Engineer: An arginine sits on a strand of our target, the large ribosomal subunit protein bL21 from Acidobacteriota, offering a binder both its backbone and its long side chain.

The target sequence is: MTDYAIVQHGGKQYRVSPGDELNVERTERDLKAGDPLTFDHVMLISQGDDLRVGMPVVEGALVKTQVVNAHRGEKIIVFKKKRRKGYKRTQGHRQDYYRVRVESIEA

The starting nanobody is: EVQLVESGGGLVQPGGSLTLSCAASGFSISNAILAWYRQAPGKKRELVAGIHPSGKTKYADSVKGRFTISRDNAKNSVYLQMNSLRAEDTAVYYCAAFDLSGSPSLVSLYWGQGTLVTVSS

Predicted starting complex, target first:
Amino acid sequence: MTDYAIVQHGGKQYRVSPGDELNVERTERDLKAGDPLTFDHVMLISQGDDLRVGMPVVEGALVKTQVVNAHRGEKIIVFKKKRRKGYKRTQGHRQDYYRVRVESIEA
Amino acid sequence: EVQLVESGGGLVQPGGSLTLSCAASGFSISNAILAWYRQAPGKKRELVAGIHPSGKTKYADSVKGRFTISRDNAKNSVYLQMNSLRAEDTAVYYCAAFDLSGSPSLVSLYWGQGTLVTVSS
């Protein structure tokens, strides 16, 4: 059984293991490749035979990552209906995220 | 629509037993970590028991030997067998699911509405 944690970051929950790379929403400004990014809302840890479940968090737990790069994902088109003008408008939106590499689960 | 619906709560005397059930709909529990939490008046919500898809379980120290969590994937349900009940077990009991079946890195968290267990003479 692979060790992992479930963390909450940016309104989403992620399953993370040391060595993983994943894209996470940008909630921080101005991070660059090599900068640390720490998840401090760890909801659950599964390590070996141990299962720790927090409510809302496992106290004292952190997941440390390092930013691999900062990039924008695919463009997401959002339809909006203007309430006062009564016409349909197409609005482009790009999802910004950091690519991070998980270094450790510290409990 | 995703739902977790708890049932089986009620009034019971000390030393008695109850079985709580949590029926899931809108998703499959097969790849979910399932847990029971409880919250007594004036206290923090606390973990009671958890069960991993592999079958591995975890219990709060206060309930070990008295409570047993189990899952039935075919019925899409999780259970808590509560034996040797004590006054301090009085609480609202909540079912929770950490659904691991989404994308490799995203987890959905679902909560039930709760069921009241009262242990009183």

How do they meet?

Analyst: Every structure and outcome here comes from computation rather than measurement. Numbering runs sequentially along each chain, not by an antibody scheme. That arginine is target Arg15, and the binder's CDR3 loop pairs backbone to backbone with it and with target Gln13. Binder Ile33, Phe98 and Val107 cover a hydrophobic patch around target Ile6, Met43 and Leu44, while CDR2 and the framework meet the target stretch from Asp49 to Met55. Each design is compared with the baseline, meaning the best one so far.

Engineer: What does V107Y do in CDR3?

Analyst: Binder Val107 rests against target Ile6, Gln13 and Arg15, with a backbone hydrogen bond to Gln13. The design ranks worse. It has no reliable predicted pose, so I can only infer that tyrosine is too bulky for this space.

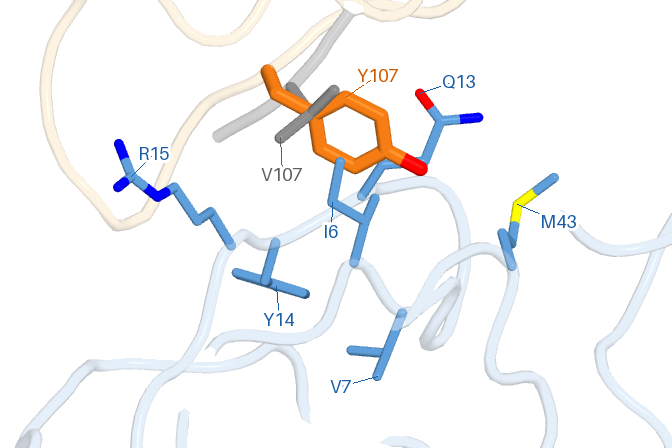
V107Y near target Ile6, Gln13 and Arg15, with the old side chain gray, the new one orange and target residues blue. Here and below, any dashes link polar atoms that lie close in one sampled model; the discussion ignores those that don't recur across predictions.

Engineer: And L109S, further along that loop?

Analyst: Binder Leu109 only grazes target Gln13 and Met43. Serine ranks worse, and the binder's placement becomes uncertain. Leucine may shelter the edge of the hydrophobic patch or support the loop's shape.

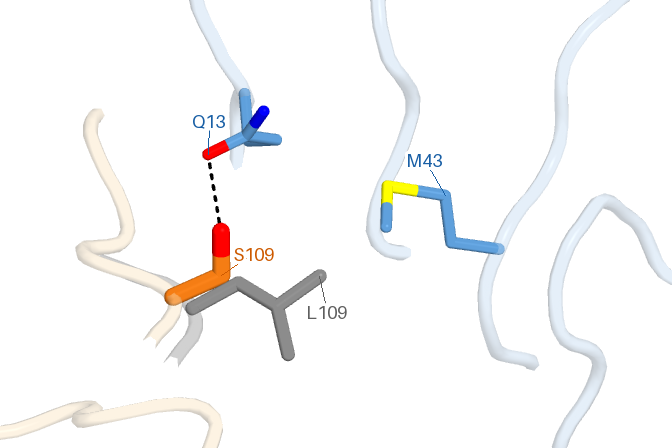
L109S beside target Gln13 and Met43.

Engineer: What about S105N?

Analyst: Ser105, in the binder's CDR3, pairs with the backbone of target Arg15 and touches Leu22. This swap ranks better and becomes the baseline. Asparagine keeps those contacts and adds hydrogen bonds to target Asp20 and the Arg15 backbone. Its longer reach probably outweighs losses elsewhere: binder Lys58 gives up a salt bridge with target Asp50, and binder Tyr37 and Phe98 come off target Val53.

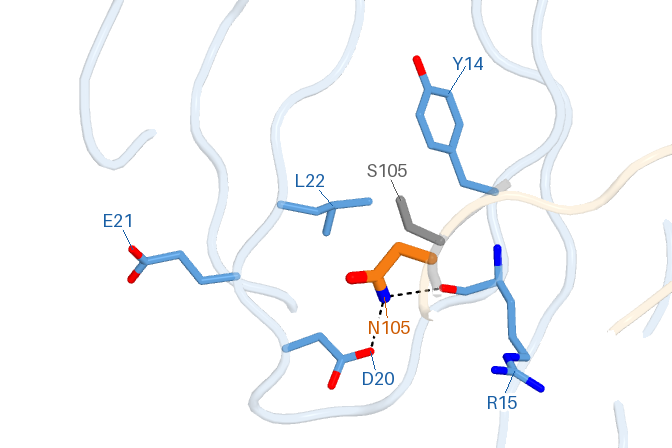
S105N with target Arg15, Asp20 and Leu22.

Engineer: How do F98Y and L106I fare together?

Analyst: In CDR3, Phe98 lies against target Ile6 and Met43, and Leu106 against target Tyr14. The pair ranks about the same and is not kept. Both new side chains touch the same partners, as might be expected when a ring replaces a ring and one branched hydrophobic residue replaces another.

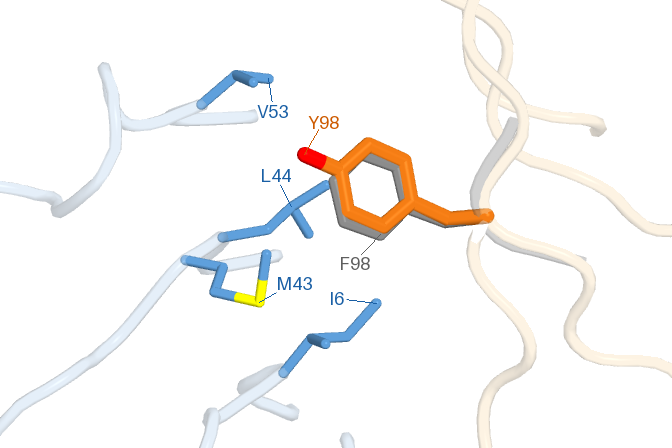
F98Y among target Ile6, Met43, Leu44 and Val53.

Engineer: What if position 105 takes a charge, with N105D?

Analyst: Binder Asn105 hydrogen-bonds to target Asp20 and the Arg15 backbone. Aspartate ranks worse. The backbone pairing and the contact with target Leu22 survive, but both added hydrogen bonds go. Aspartate lacks the amide's donor group, and its charge probably repels Asp20.

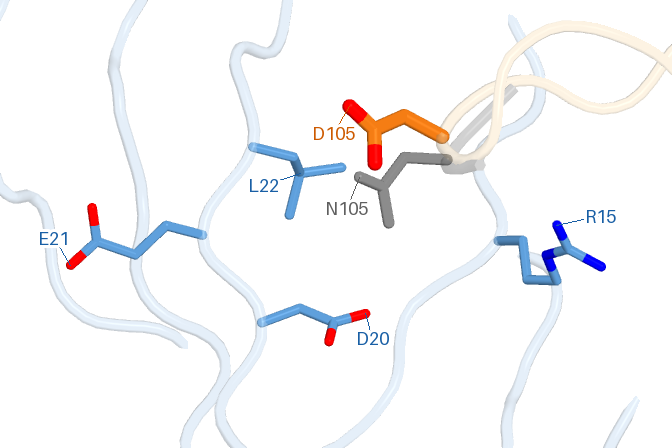
N105D near target Arg15, Asp20 and Leu22.

Engineer: And a small polar residue at 107, V107S?

Analyst: The binder's valine touches target Ile6, Gln13 and Arg15. With serine, the design ranks worse. It keeps the Ile6 contact and the backbone bond to Gln13 but loses the other packing. Taken with tyrosine, this suggests a space suited to a compact hydrophobic side chain.

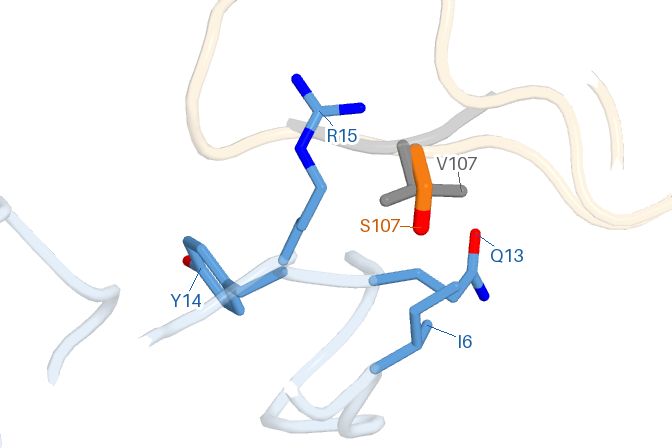
V107S against target Ile6, Gln13 and Arg15.

Engineer: What does I51M do in CDR2?

Analyst: Binder Ile51 only brushes target Leu51. The ranking is essentially unchanged, so isoleucine stays. Methionine makes no lasting target contact, which suggests this side chain contributes little to the interface.

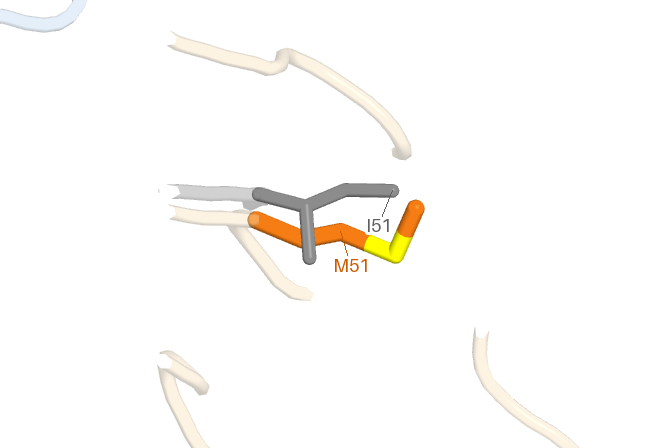
I51M, with no target residue close enough to be drawn.

Engineer: Back in CDR3, how about L106D?

Analyst: Binder Leu106 leans on target Tyr14. The design ranks about level with the baseline and is not carried forward. Aspartate just skims target Arg15. Binder Val107 loses its backbone bond to target Gln13 and its packing against Arg15, while binder Ile33 gains target Leu51. The contacts don't readily explain why those losses cost so little.

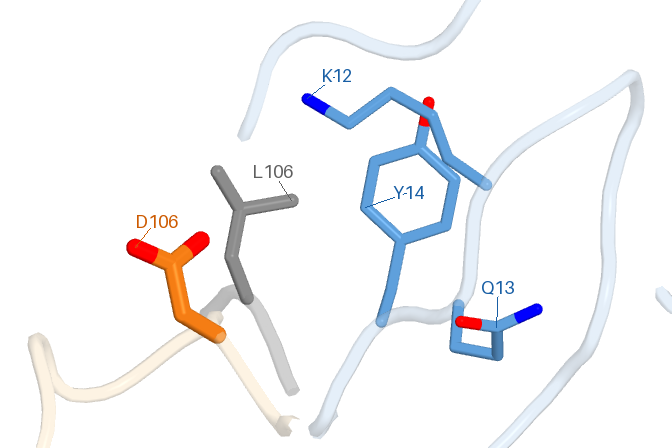
L106D beside target Lys12, Gln13 and Tyr14.

Engineer: What happens with G50R?

Analyst: Gly50, in the binder's CDR2, has only a glancing contact with target Leu51. Arginine ranks worse. It reaches Leu51 and bonds to the backbone of target Asp49, and other contacts appear, including binder Lys58's salt bridge. However, binder His52 loses target Tyr4 and Leu51, and binder Lys56 loses its bond to the backbone of target Gly48. The large side chain seems to displace useful neighbours.

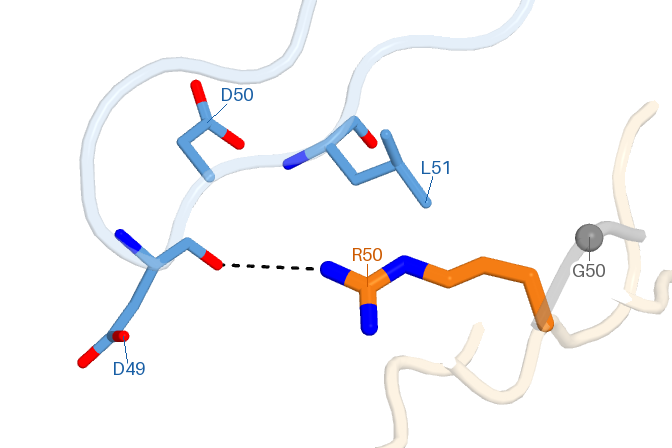
G50R near target Asp49, Asp50 and Leu51.

Engineer: And L100Y?

Analyst: Leu100, in the binder's CDR3, sits lightly against target Tyr4, Ile6 and Arg15. This design ranks far worse, with no dependable pose. Light contact need not mean spare room, and a rigid ring may not fit between the loop and the target.

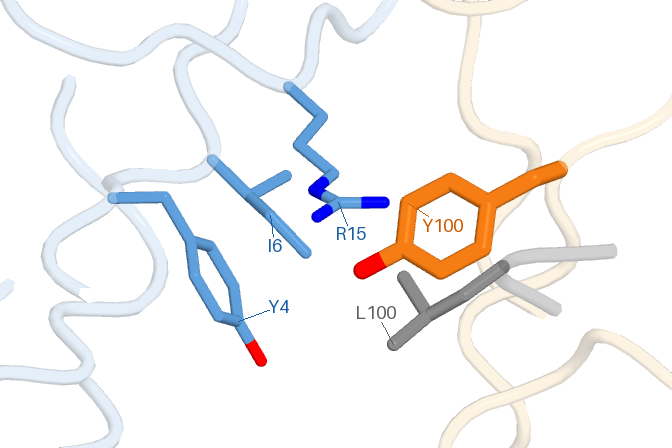
L100Y with target Tyr4, Ile6 and Arg15.

Engineer: What about I33R combined with L109S?

Analyst: In the baseline, Ile33 of CDR1 contacts target Leu44, and binder Leu109 contacts target Gln13. Together the swaps rank far worse, and no trustworthy pose emerges. Burying a charge in the hydrophobic patch is plausibly costly, but L109S was already unfavourable alone, so arginine's share is unclear.

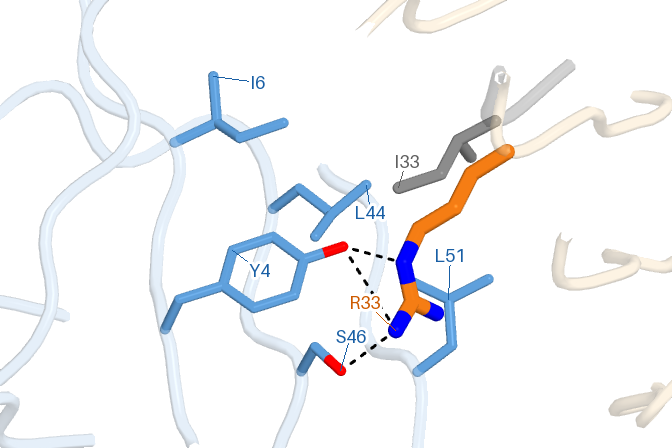
I33R among target Tyr4, Ile6, Leu44 and Leu51.

Engineer: How does I33T do alone?

Analyst: It replaces the binder isoleucine resting on target Leu44, and it ranks worse. Threonine still reaches Leu44, but binder Pro104 loses its backbone hydrogen bond to target Arg15. A hydroxyl probably suits this greasy surface less than hydrocarbon does.

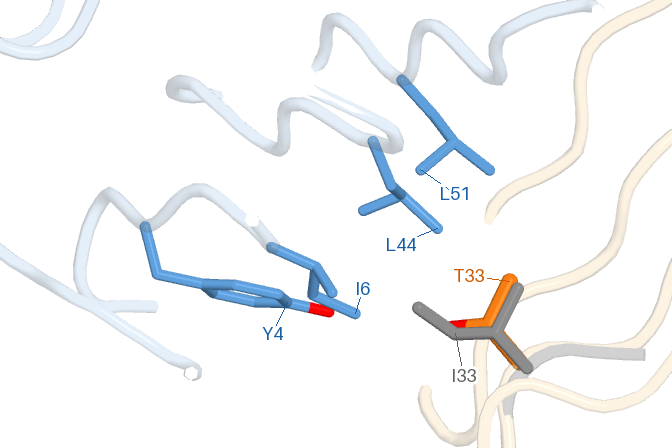
I33T near target Tyr4, Ile6, Leu44 and Leu51.

Engineer: And F98V?

Analyst: Binder Phe98 spans target Ile6 and Met43. Valine ranks worse. It reaches only Ile6, and binder Val107 slips off target Arg15. Since tyrosine was tolerated in the earlier pair, covering this patch may take something the size of an aromatic ring.

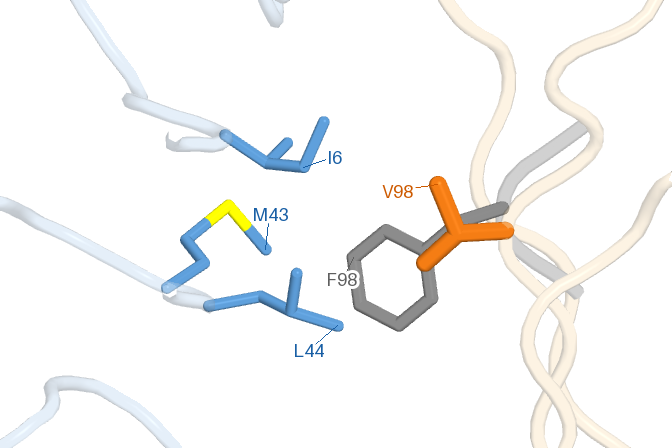
F98V against target Ile6, Met43 and Leu44.

Engineer: What does reversing a charge in CDR2 do, with K58D?

Analyst: Binder Lys58 has no salt bridge in this baseline and scarcely reaches target Leu51. The design ranks far better and becomes the baseline, with Asn105 retained. Aspartate settles against Leu51 and hydrogen-bonds to the backbone of target Val53, while binder Leu100 gains packing against target Tyr4. The likely reason is that a short carboxylate can accept a bond from a backbone NH, which lysine cannot. Nearby target Arg52 may also favour the negative charge.

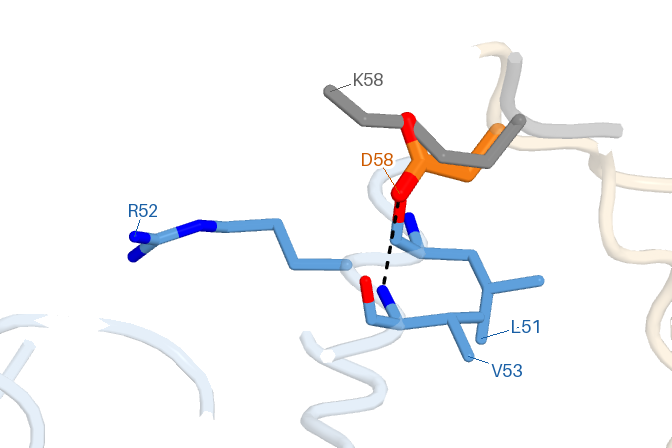
K58D beside target Leu51, Arg52 and Val53.

Engineer: How about H52V with L109Y?

Analyst: Binder His52 hydrogen-bonds to target Tyr4 and touches Leu51, while binder Leu109 grazes target Gln13 and Met43. The combination ranks far worse. Valine keeps Leu51 but cannot bond to Tyr4, and the new tyrosine lies against Met43. Binder Phe98 also loses target Leu44, and binder Leu100 loses target Tyr4. The looser hold on Tyr4 is a plausible cause, though neither swap is isolated.

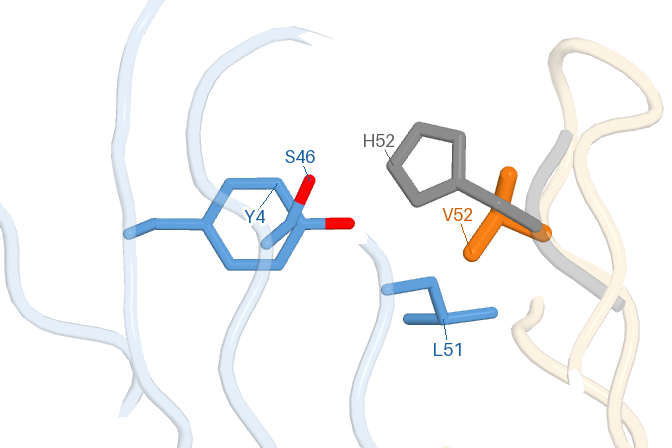
H52V with target Tyr4, Ser46 and Leu51.

Engineer: And I51V?

Analyst: Binder Ile51 is still at the fringe of target Leu51. Valine ranks about the same, and the baseline stands. It makes the same faint contact, which, as with methionine, suggests some freedom among hydrophobic residues here.

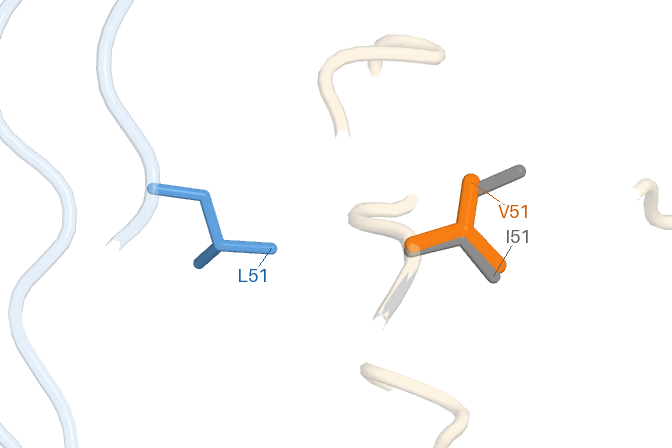
I51V near target Leu51.

Engineer: What does a ring do at 105, with N105Y?

Analyst: Binder Asn105 bonds to target Arg15 and Asp20 and touches Leu22. The ranking hardly moves, so asparagine stays. Tyrosine keeps the backbone pairing and lies across Asp20 and Leu22, and binder Tyr37 gains a bond to the backbone of target Gly54. These contacts apparently make up for the amide's hydrogen bonds.

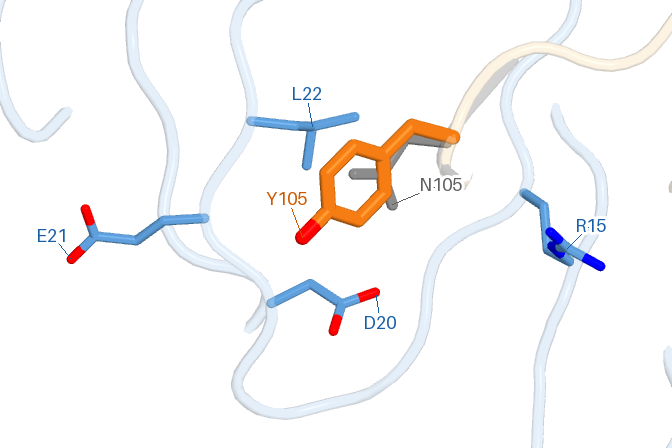
N105Y with target Arg15, Asp20 and Leu22.

Engineer: What about P53I together with S103P?

Analyst: Neither Pro53 in CDR2 nor Ser103 in CDR3 touches the target consistently. The design ranks better, and both swaps join the baseline. The new residues make no steady contact either, so contacts don't explain the gain. Proline might steady CDR3, or isoleucine might let CDR2 relax, but neither can be credited alone.

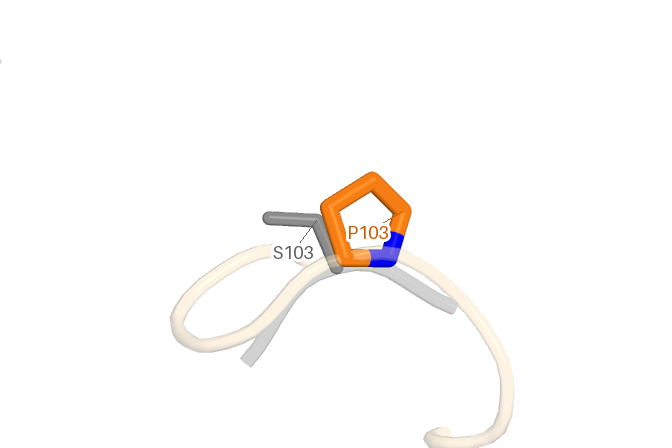
S103P, with no target residue close enough to be drawn.

Engineer: And I33V?

Analyst: Binder Ile33 now touches target Tyr4 and Leu44. Valine ranks about equally and is not adopted. It keeps Leu44 and loses Tyr4. Because the similarly sized threonine ranked worse, hydrophobic character seems to matter more here than the extra carbon.

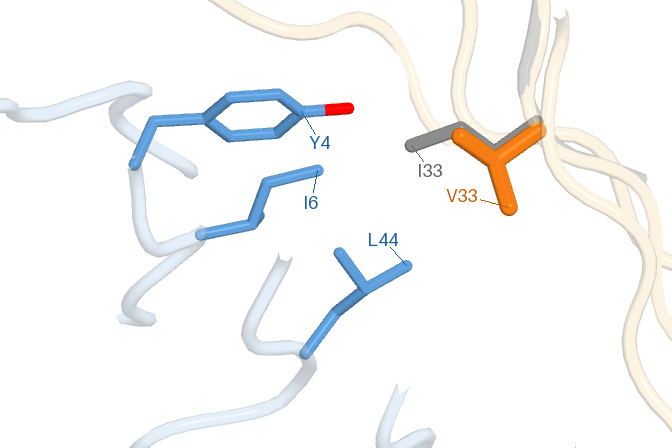
I33V beside target Tyr4, Ile6 and Leu44.

Engineer: Which design is best overall?

Analyst: The one carrying P53I, K58D, S103P and S105N. It ranks far better than the start and has a confidently predicted interface, though whether it really binds is unknown.

Its sequence is: EVQLVESGGGLVQPGGSLTLSCAASGFSISNAILAWYRQAPGKKRELVAGIHISGKTDYADSVKGRFTISRDNAKNSVYLQMNSLRAEDTAVYYCAAFDLSGPPNLVSLYWGQGTLVTVSS

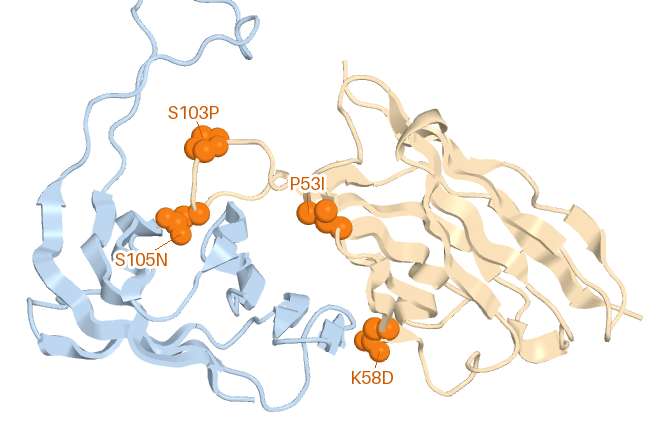
The final complex, with the target pale blue, the binder pale orange and side chains that differ from the start as orange spheres.

Engineer: So what does this target want from a binder?

Analyst: The predictions favour a well-fitted hydrophobic centre with hydrogen bonds on either side. In the centre, the binder does best with a branched hydrophobic residue at 33, an aromatic at 98, valine at 107 and leucines at 100 and 109, covering target Tyr4, Ile6, Met43 and Leu44.

On one side, CDR3 pairs with the backbone of target Gln13 and Arg15, and an uncharged residue at binder position 105, asparagine or tyrosine, reaches target Asp20. On the other, binder Asp58 bonds to the backbone of target Val53, binder His52 to target Tyr4, and binder Lys56 to the target turn around Gly48. Binder positions 51 and 106 look more tolerant, and Ile53 with Pro103 is favoured as a pair.

The predictions argue against bulky replacements at binder positions 50, 100 and 107, polar side chains at 33, 107 and 109, a small residue at 98, and a negative charge facing target Asp20.